Interviewer: The target is the protease inhibitor Inh from Burkholderiaceae: MKILKSIPLGCALIVFSHSVGAFSHSFNGEWDWRDAPISRTFSVDLKQHGRKLRGQYCAVAQNGNRVDCDDEENSNIEGDIDAAGQSATVSFSSFFGAKNGKAKIKMSDGRLIWHIIKNPTGGEFYAPSDAILDRH

The starting binder is a nanobody: EVQVVESGGGLVQPGGSLRLSCAASGFTSSWRLILMGWYRQAPGNQHERVAIIDRVGRTDYPDSVKGRFTISRDNAKNTGYLQMNSLKSEDTAVYYCAALIRGSGGVYYWGQGTQVTVSS

The predicted pose of the binder on its target:
Amino acid sequence: MKILKSIPLGCALIVFSHSVGAFSHSFNGEWDWRDAPISRTFSVDLKQHGRKLRGQYCAVAQNGNRVDCDDEENSNIEGDIDAAGQSATVSFSSFFGAKNGKAKIKMSDGRLIWHIIKNPTGGEFYAPSDAILDRH
Amino acid sequence: EVQVVESGGGLVQPGGSLRLSCAASGFTSSWRLILMGWYRQAPGNQHERVAIIDRVGRTDYPDSVKGRFTISRDNAKNTGYLQMNSLKSEDTAVYYCAALIRGSGGVYYWGQGTQVTVSS
Repeated sequence: MKILKSIPLGCALIVFSHSVGAFSHSFNGEWDWRDAPISRTFSVDLKQHGRKLRGQYCAVAQNGNRVDCDDEENSNIEGDIDAAGQSATVSFSSFFGAKNGKAKIKMSDGRLIWHIIKNPTGGEFYAPSDAILDRH
Repeated sequence: EVQVVESGGGLVQPGGSLRLSCAASGFTSSWRLILMGWYRQAPGNQHERVAIIDRVGRTDYPDSVKGRFTISRDNAKNTGYLQMNSLKSEDTAVYYCAALIRGSGGVYYWGQGTQVTVSS
């Protein structure tokens, strides 16, 4: 029966639906806090792979006297993107020895919203409590 | 290796203008150039910051040069500029470019300095 038209419909549909929505990489890239106070900068570089989010921030304070940044290969942000694909809860550390921070990262209107849920401890940190970042 | 090189210094009369350039190299992405600044030192004085610019183009100046000096940067070339207008004899100094690069551990990279002399 050639089934003629059973255009391996499952296959074609699976291919099209599989490749796109769940892994759009909307968090990927470099993000800048353009409205930071004049003495500070904050930026994040994020890599999204499936629902995993990794990256690092660079937080500079006091006109460059506090540089909470590290080598570009060293992640200090790691977490999971939620099922809806619009937010992630991440763990983070500072480059001044603070550990076990938690932050929420949300995508809203093409901007990245950063909010610290739990301050890291055991050292200093210069990531802001709240920031709205634009794609670089 | 990261390098910072200044150019554009020279002798100019009071009221004149000069444009200094600062080329930064030795890193793979302009995103890593966090801050670029210009500093000056006259004999017997401490270094004075005269301009700073961040990755998104925000600038800061001390009152001594505000309105006369303008810092800018071209991220595609990793190059910064200091436009100095309405120069005064008090602006005579060696001018240094400094760059803060992500991953440097907070260490600024300094150029060799370029002399600016404002004299009749």

Where do they meet?

Designer: The site covers strands carrying target residues E30, D32, S43, Q56, C58, V60 and V67. Around them lie target loops that include R34 to R40, N63 and G64, and the acidic run D70 to E72. Numbering is sequential along each chain, with no antibody scheme. Every structure and binding effect described here is a computational prediction, not a measurement.

Interviewer: Binder R58, in CDR2, hydrogen-bonds to the backbone of target A36 and R40 and rests against A36. How does R58F affect recognition?

Designer: Predicted recognition suffers, and the mutant has no reliable placement on the target. Phenylalanine's side chain cannot donate hydrogen bonds, which may cost it the hold on that loop.

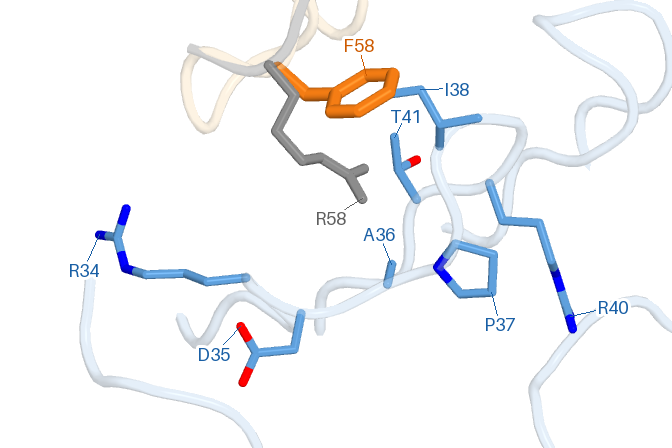
R58F overlaid on the parent pose near target A36 and R40, with the old side chain gray, the new one orange and target residues blue. Each close-up shows one of several predicted models, with close polar atoms joined by dashes; the text follows the consensus of the predictions, so the two can differ.

Interviewer: Binder W31, in CDR1, lies against target E30 and H136, while G106, in CDR3, grazes target V67. Rate W31Y with G106Y as positive, negative or null for affinity.

Designer: Negative, by prediction. No dependable binding geometry emerges. A smaller ring at 31 or crowding at 106 could be responsible.

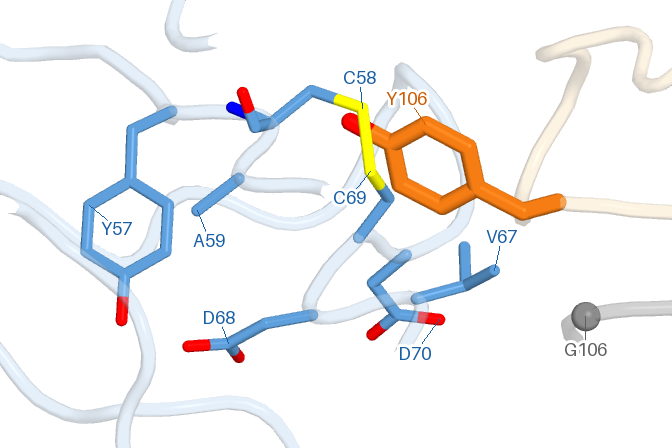
G106Y overlaid on the parent pose near target V67, C69 and D70.

Interviewer: Does binding get better or worse with R58T and Y108M? Binder R58 holds the target's loop backbone, and Y108, in CDR3, brushes target N63 and G64.

Designer: Worse, the prediction says, with the new contacts uncertain. Threonine may be too short to replace arginine, though Y108M could also contribute.

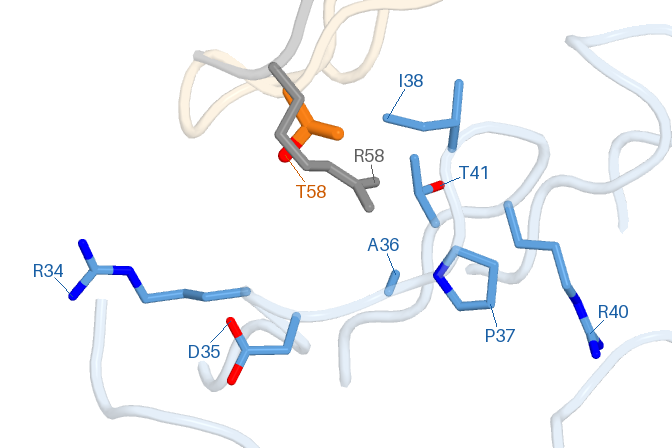
R58T beside target A36, P37 and R40.

Interviewer: Binder I34, in CDR1, lightly touches target T41, C58 and V60. Does I34F strengthen or weaken the complex?

Designer: It weakens the modelled complex and leaves its arrangement in doubt. Perhaps there is too little room for a rigid ring, despite the light contact.

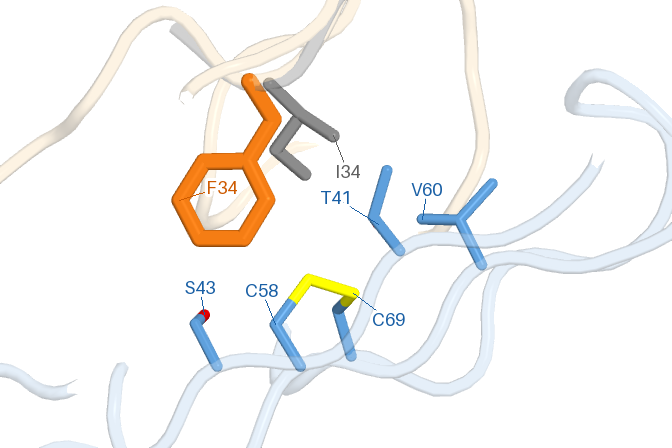
I34F beside target T41, C58 and V60.

Interviewer: What does R58L do to recognition, replacing the arginine bonded to target A36 and R40?

Designer: Recognition is predicted to suffer, with no trustworthy pose. Leucine offers hydrophobic surface but no polar tip, again suggesting that the hydrogen bonds matter.

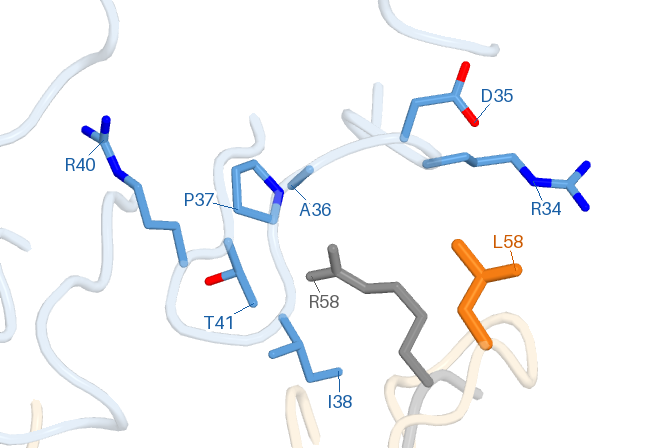
R58L beside target A36, I38 and R40.

Interviewer: Rate R58L, L100P and G103K together. Binder R58 holds the same loop; in CDR3, L100 leans on target V67 and G103 skims target D70 and D71.

Designer: Negative for predicted affinity. The mutant cannot be placed with confidence. R58L is already unfavorable alone, and proline might distort CDR3, so this says little about putting lysine near those acids.

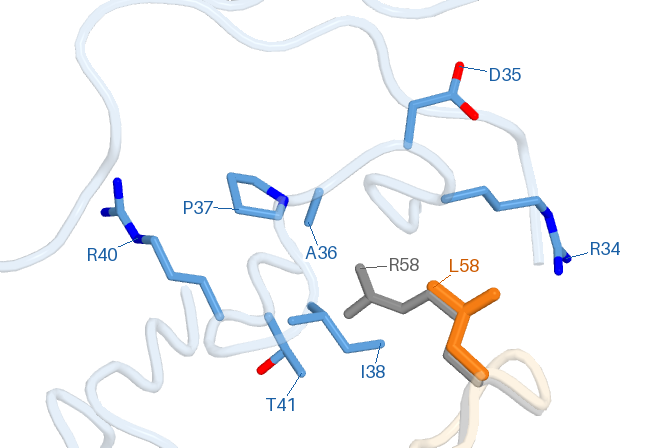
R58L overlaid on the parent pose near target A36 and R40.

Interviewer: Binder R102, in CDR3, hydrogen-bonds to the side chain and backbone of target Q56 and touches target C58. Is binding better or worse with R102V plus R58M at the loop contact?

Designer: Worse, as computed, and the pose is unresolved. Both changes remove hydrogen-bond donors, a plausible cause, but their effects cannot be separated.

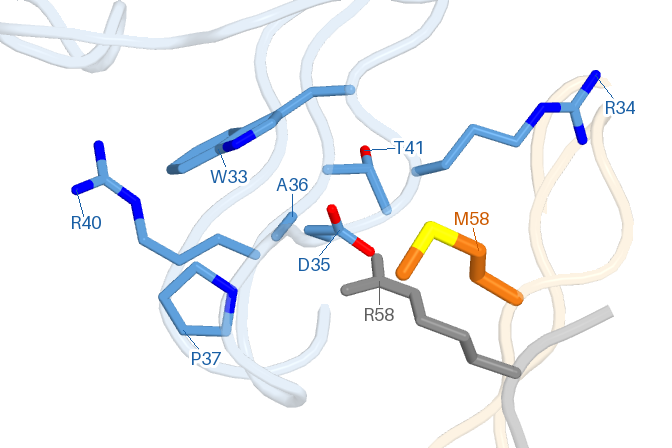
R58M beside target R34, A36 and R40.

Interviewer: In CDR2, R55 forms a salt bridge with target D32, V56 sits against target D32 and R34, and R58 holds the adjoining loop. Do R55Y, V56I and R58G strengthen or weaken the complex?

Designer: They are expected to weaken it. No clear pose emerges, possibly because the salt bridge and the backbone bonds lose their arginines together.

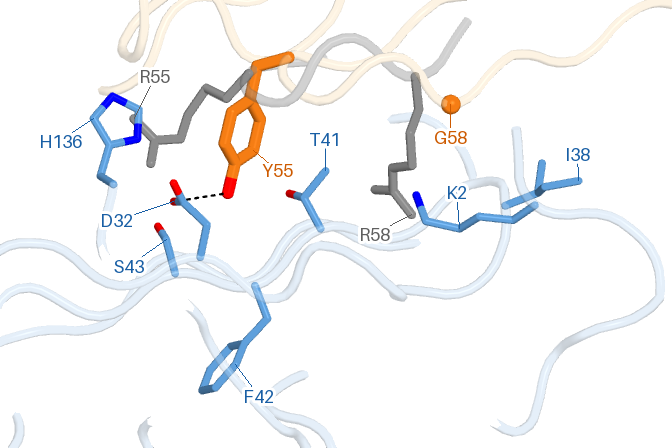
R55Y and R58G with target D32, I38 and T41.

Interviewer: How does recognition respond to R55D and L100W, at the binder's contacts with target D32 and V67 respectively?

Designer: It suffers in the prediction, which gives no reliable contacts. Aspartate would probably repel target D32, and tryptophan may be too bulky.

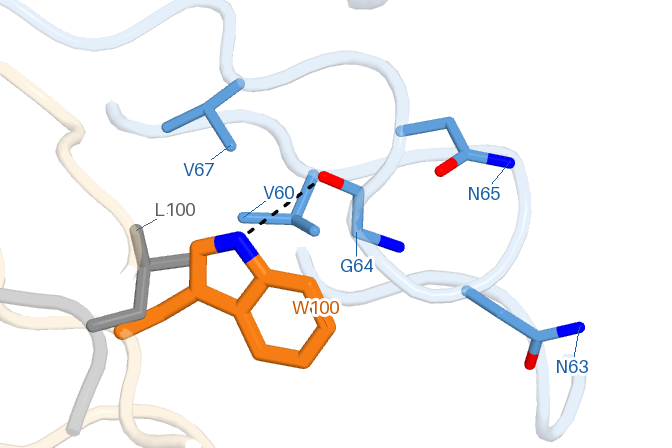
L100W beside target V60, N63 and V67.

Interviewer: Rate I34L, G106V and Y108D. The old residues make only glancing contacts: I34 with target T41, C58 and V60, G106 with target V67, and Y108 with target N63 and G64.

Designer: Negative for computed affinity. Without a credible pose, the contacts offer no explanation. The starting design remains the parent sequence.

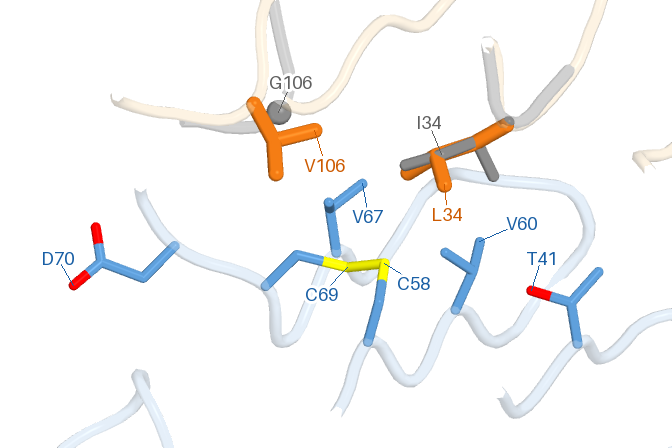
G106V and I34L overlaid on the parent pose near target T41, C58 and V67.

Interviewer: Binder V56 rests against target D32 and R34. Does binding get better or worse with V56N?

Designer: Better, by prediction, so V56N enters the parent sequence. N56 hydrogen-bonds to both residues, and binder R55 gains a hydrogen bond to target S43. An amide can donate and accept hydrogen bonds, which probably suits this charged patch better than valine does.

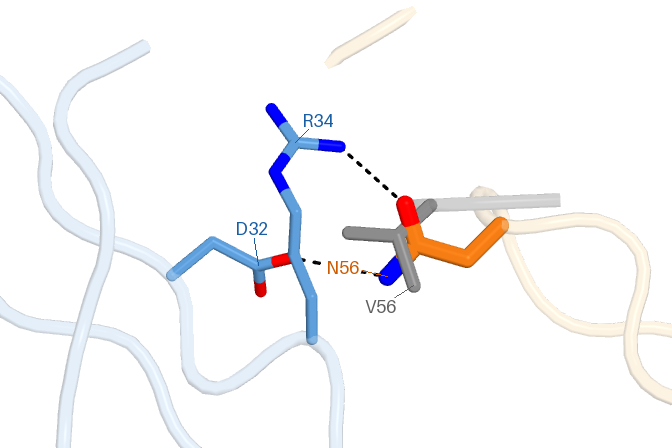
V56N beside target D32 and R34.

Interviewer: Binder I52, in CDR2, contacts target N63, and G106 just reaches target V67. Do I52S and G106P strengthen or weaken the complex?

Designer: They strengthen the modelled complex, and both are kept. S52 has no steady contact, while P106 nestles against target V67, C69 and D70. Binder R32 gains a salt bridge to target E30, although the new hydrogen bonds of N56 and R55 disappear. Proline may add packing while stiffening CDR3, but this mutant does not isolate it.

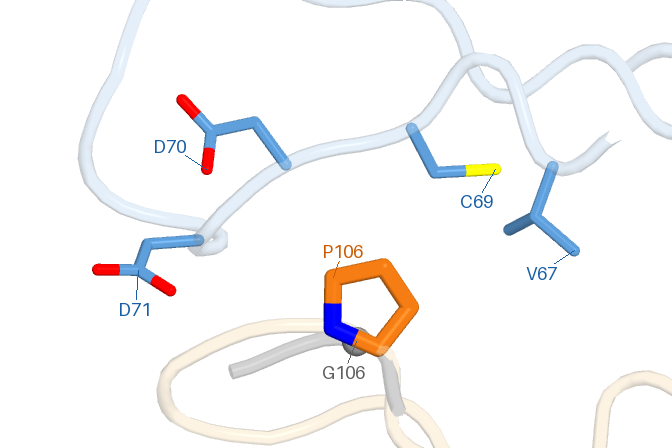
G106P beside target V67, C69 and D70.

Interviewer: Binder R58 now bonds to the backbone of target A36, P37 and R40, and L100 still meets target V67. What do R58F and L100F do to recognition?

Designer: Predicted recognition suffers badly, with no convincing pose. Losing the backbone bonds is a likely cause, given R58F alone, though L100F may add to it.

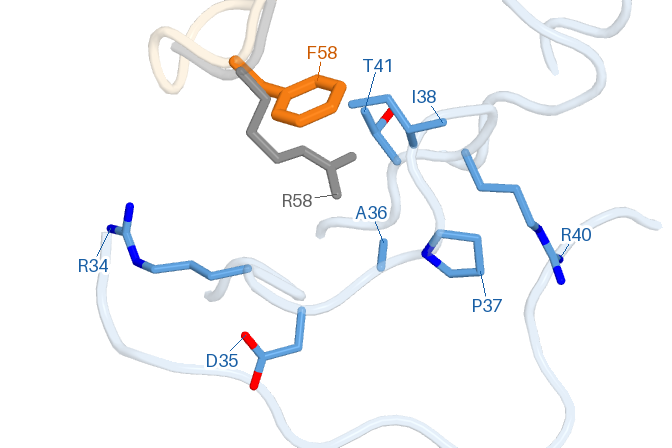
R58F overlaid on the parent pose near target A36, P37 and R40.

Interviewer: Binder V107, in CDR3, has no lasting target contact. Rate V107Y for affinity.

Designer: Negative, as predicted. Y107 packs against target V67 and C69 and hydrogen-bonds to the C69 backbone, and binder W31 and R55 gain contacts. However, R55 loses a salt bridge it has with target E30 in the parent sequence, and binder P106 leaves target D70. Those losses may outweigh the gains.

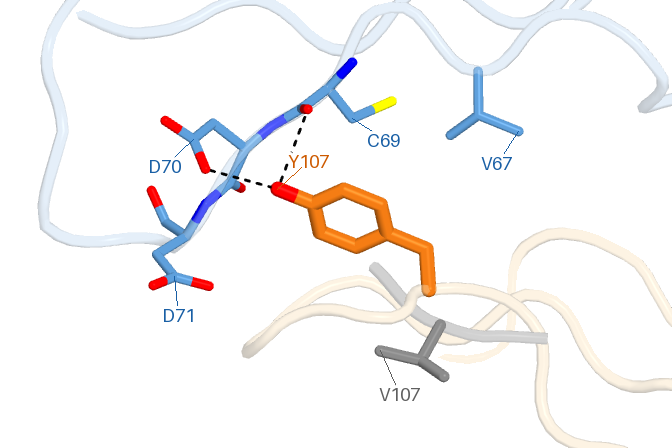
V107Y beside target V67, C69 and D70.

Interviewer: Binder P106 lies against target V67, C69 and D70. Is binding better or worse with P106E?

Designer: Far worse, in the prediction. E106 makes no stable contact, and binder R58 loses its bond to target P37, although binder L100 reaches target V60. Glutamate gives up the ring's packing and is probably repelled by the target's acidic loop.

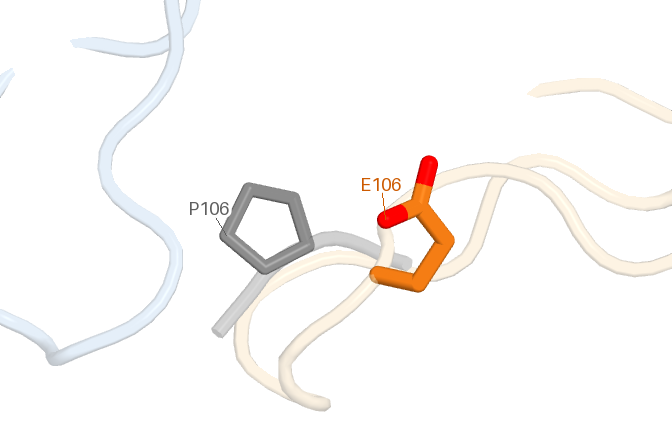
P106E with the old binder overlaid on the new pose and no target residue near enough to draw.

Interviewer: Do L100W and P106V strengthen or weaken the complex? Both old residues touch target V67, with P106 also on target C69 and D70.

Designer: They greatly weaken the predicted complex. W100 still meets target V67, and V106 keeps target C69 and D70, but binder Y108 loses a hydrogen bond to the target's G64 backbone. Binder R55 and N56 gain contacts, so the contacts hardly explain so large a drop. Extra bulk or a looser CDR3 might.

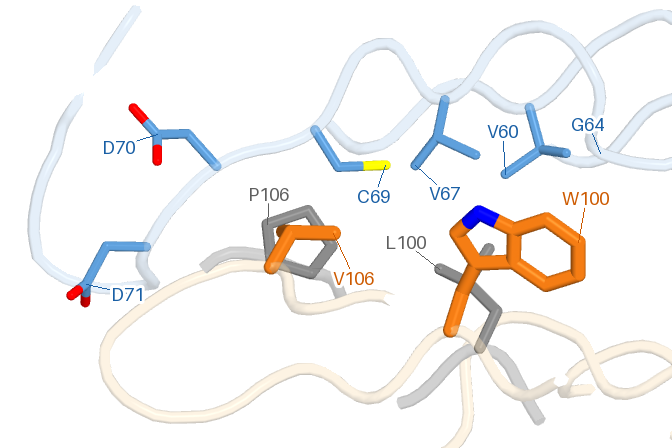
P106V and L100W with target G64, V67, C69 and D70.

Interviewer: Binder R32, in CDR1, forms salt bridges with target E30 and E72, and Y108 bonds to the backbone of target G64. How do R32Y and Y108T affect recognition?

Designer: Predicted recognition looks essentially the same, and the parent sequence stays. Y32 hydrogen-bonds to target E72, while T108 has no steady partner. Binder W31 gains contacts with target E30 and D32, perhaps offsetting those lost here and at binder R55 and R58.

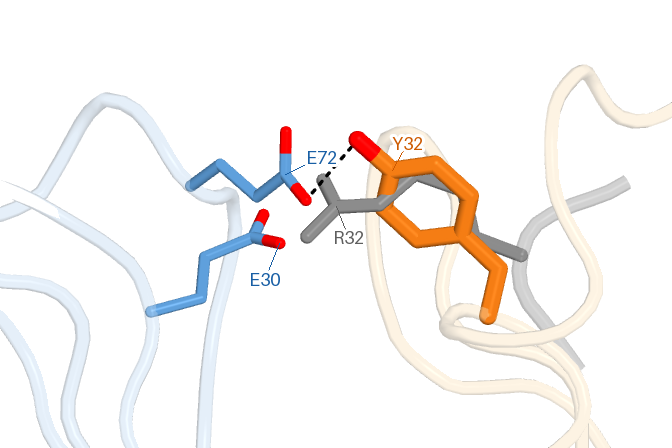
R32Y beside target E30 and E72.

Interviewer: Rate R32H, N56Y and V107Y. Binder R32 pairs with target E30 and E72, N56 now only brushes target D32, W33 and R34, and V107 lacks a steady contact.

Designer: Positive for predicted affinity, and all three are kept. H32 hydrogen-bonds to target E30, while Y56 hydrogen-bonds to target D32 and lies against target R34. Y107 has no persistent contact. Binder W31 and L100 gain packing, whereas binder D54, R55 and R58 each give up some contact. Renewed bonding at 56 may help, but no single change can take the credit, and V107Y alone is unfavorable.

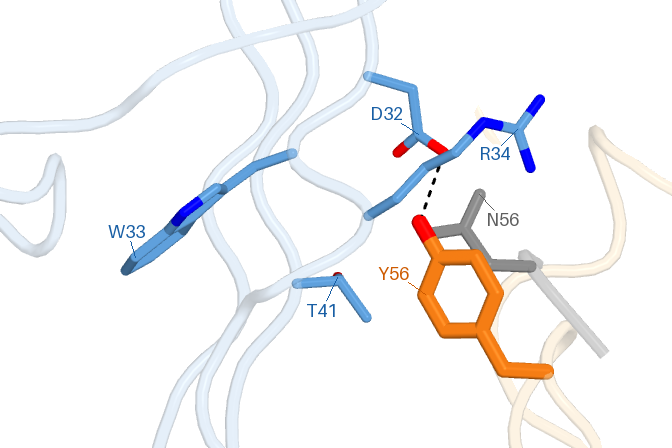
N56Y beside target D32, W33 and R34.

Interviewer: Which design comes out best overall?

Designer: That mutant, which is predicted to bind far better than the start. It carries R32H, I52S, V56Y, G106P and V107Y: EVQVVESGGGLVQPGGSLRLSCAASGFTSSWHLILMGWYRQAPGNQHERVASIDRYGRTDYPDSVKGRFTISRDNAKNTGYLQMNSLKSEDTAVYYCAALIRGSGPYYYWGQGTQVTVSS

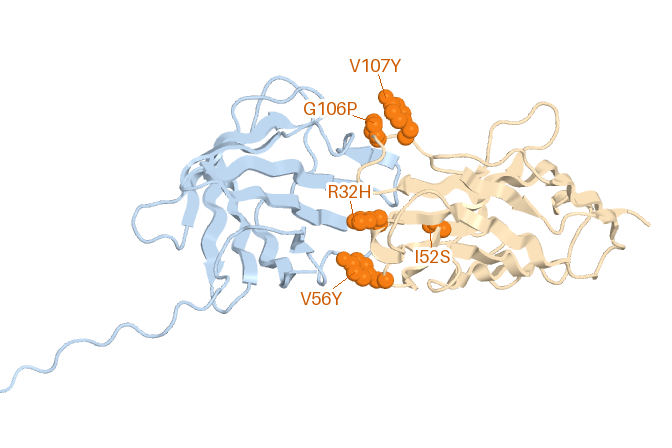
The whole final complex, with the target pale blue, the binder pale orange and side chains that differ from the start as orange spheres.

Interviewer: What does this target want from a binder?

Designer: The predictions favor arginines as long polar anchors. Binder R58 bonds to the backbone of target A36, P37 and R40, R55 pairs with target D32, and R102 bonds to target S43 and Q56. The case is strongest for R58, since the others are replaced only in combinations.

For packing, they favor tryptophan at binder 31, against target E30, D32, S43 and H136, and leucine at 100, against target V60 and V67. Proline is preferred at binder 106, possibly for loop shape, since it is not among the final design's main contacts. Nearby, the backbones of binder G103 and G105 bond to target E72 and D71, and binder Y108 bonds to the backbone of target G64. Binder 56 appears to suit a side chain that can hydrogen-bond to target D32, and binder 32 a donor for target E30 or E72, not necessarily a charged one.

The predictions argue against replacing binder R58, putting phenylalanine at 34, or placing an acid at 106 beside the target's acidic loop. Less certainly, they also disfavor aromatic residues or proline at binder 100.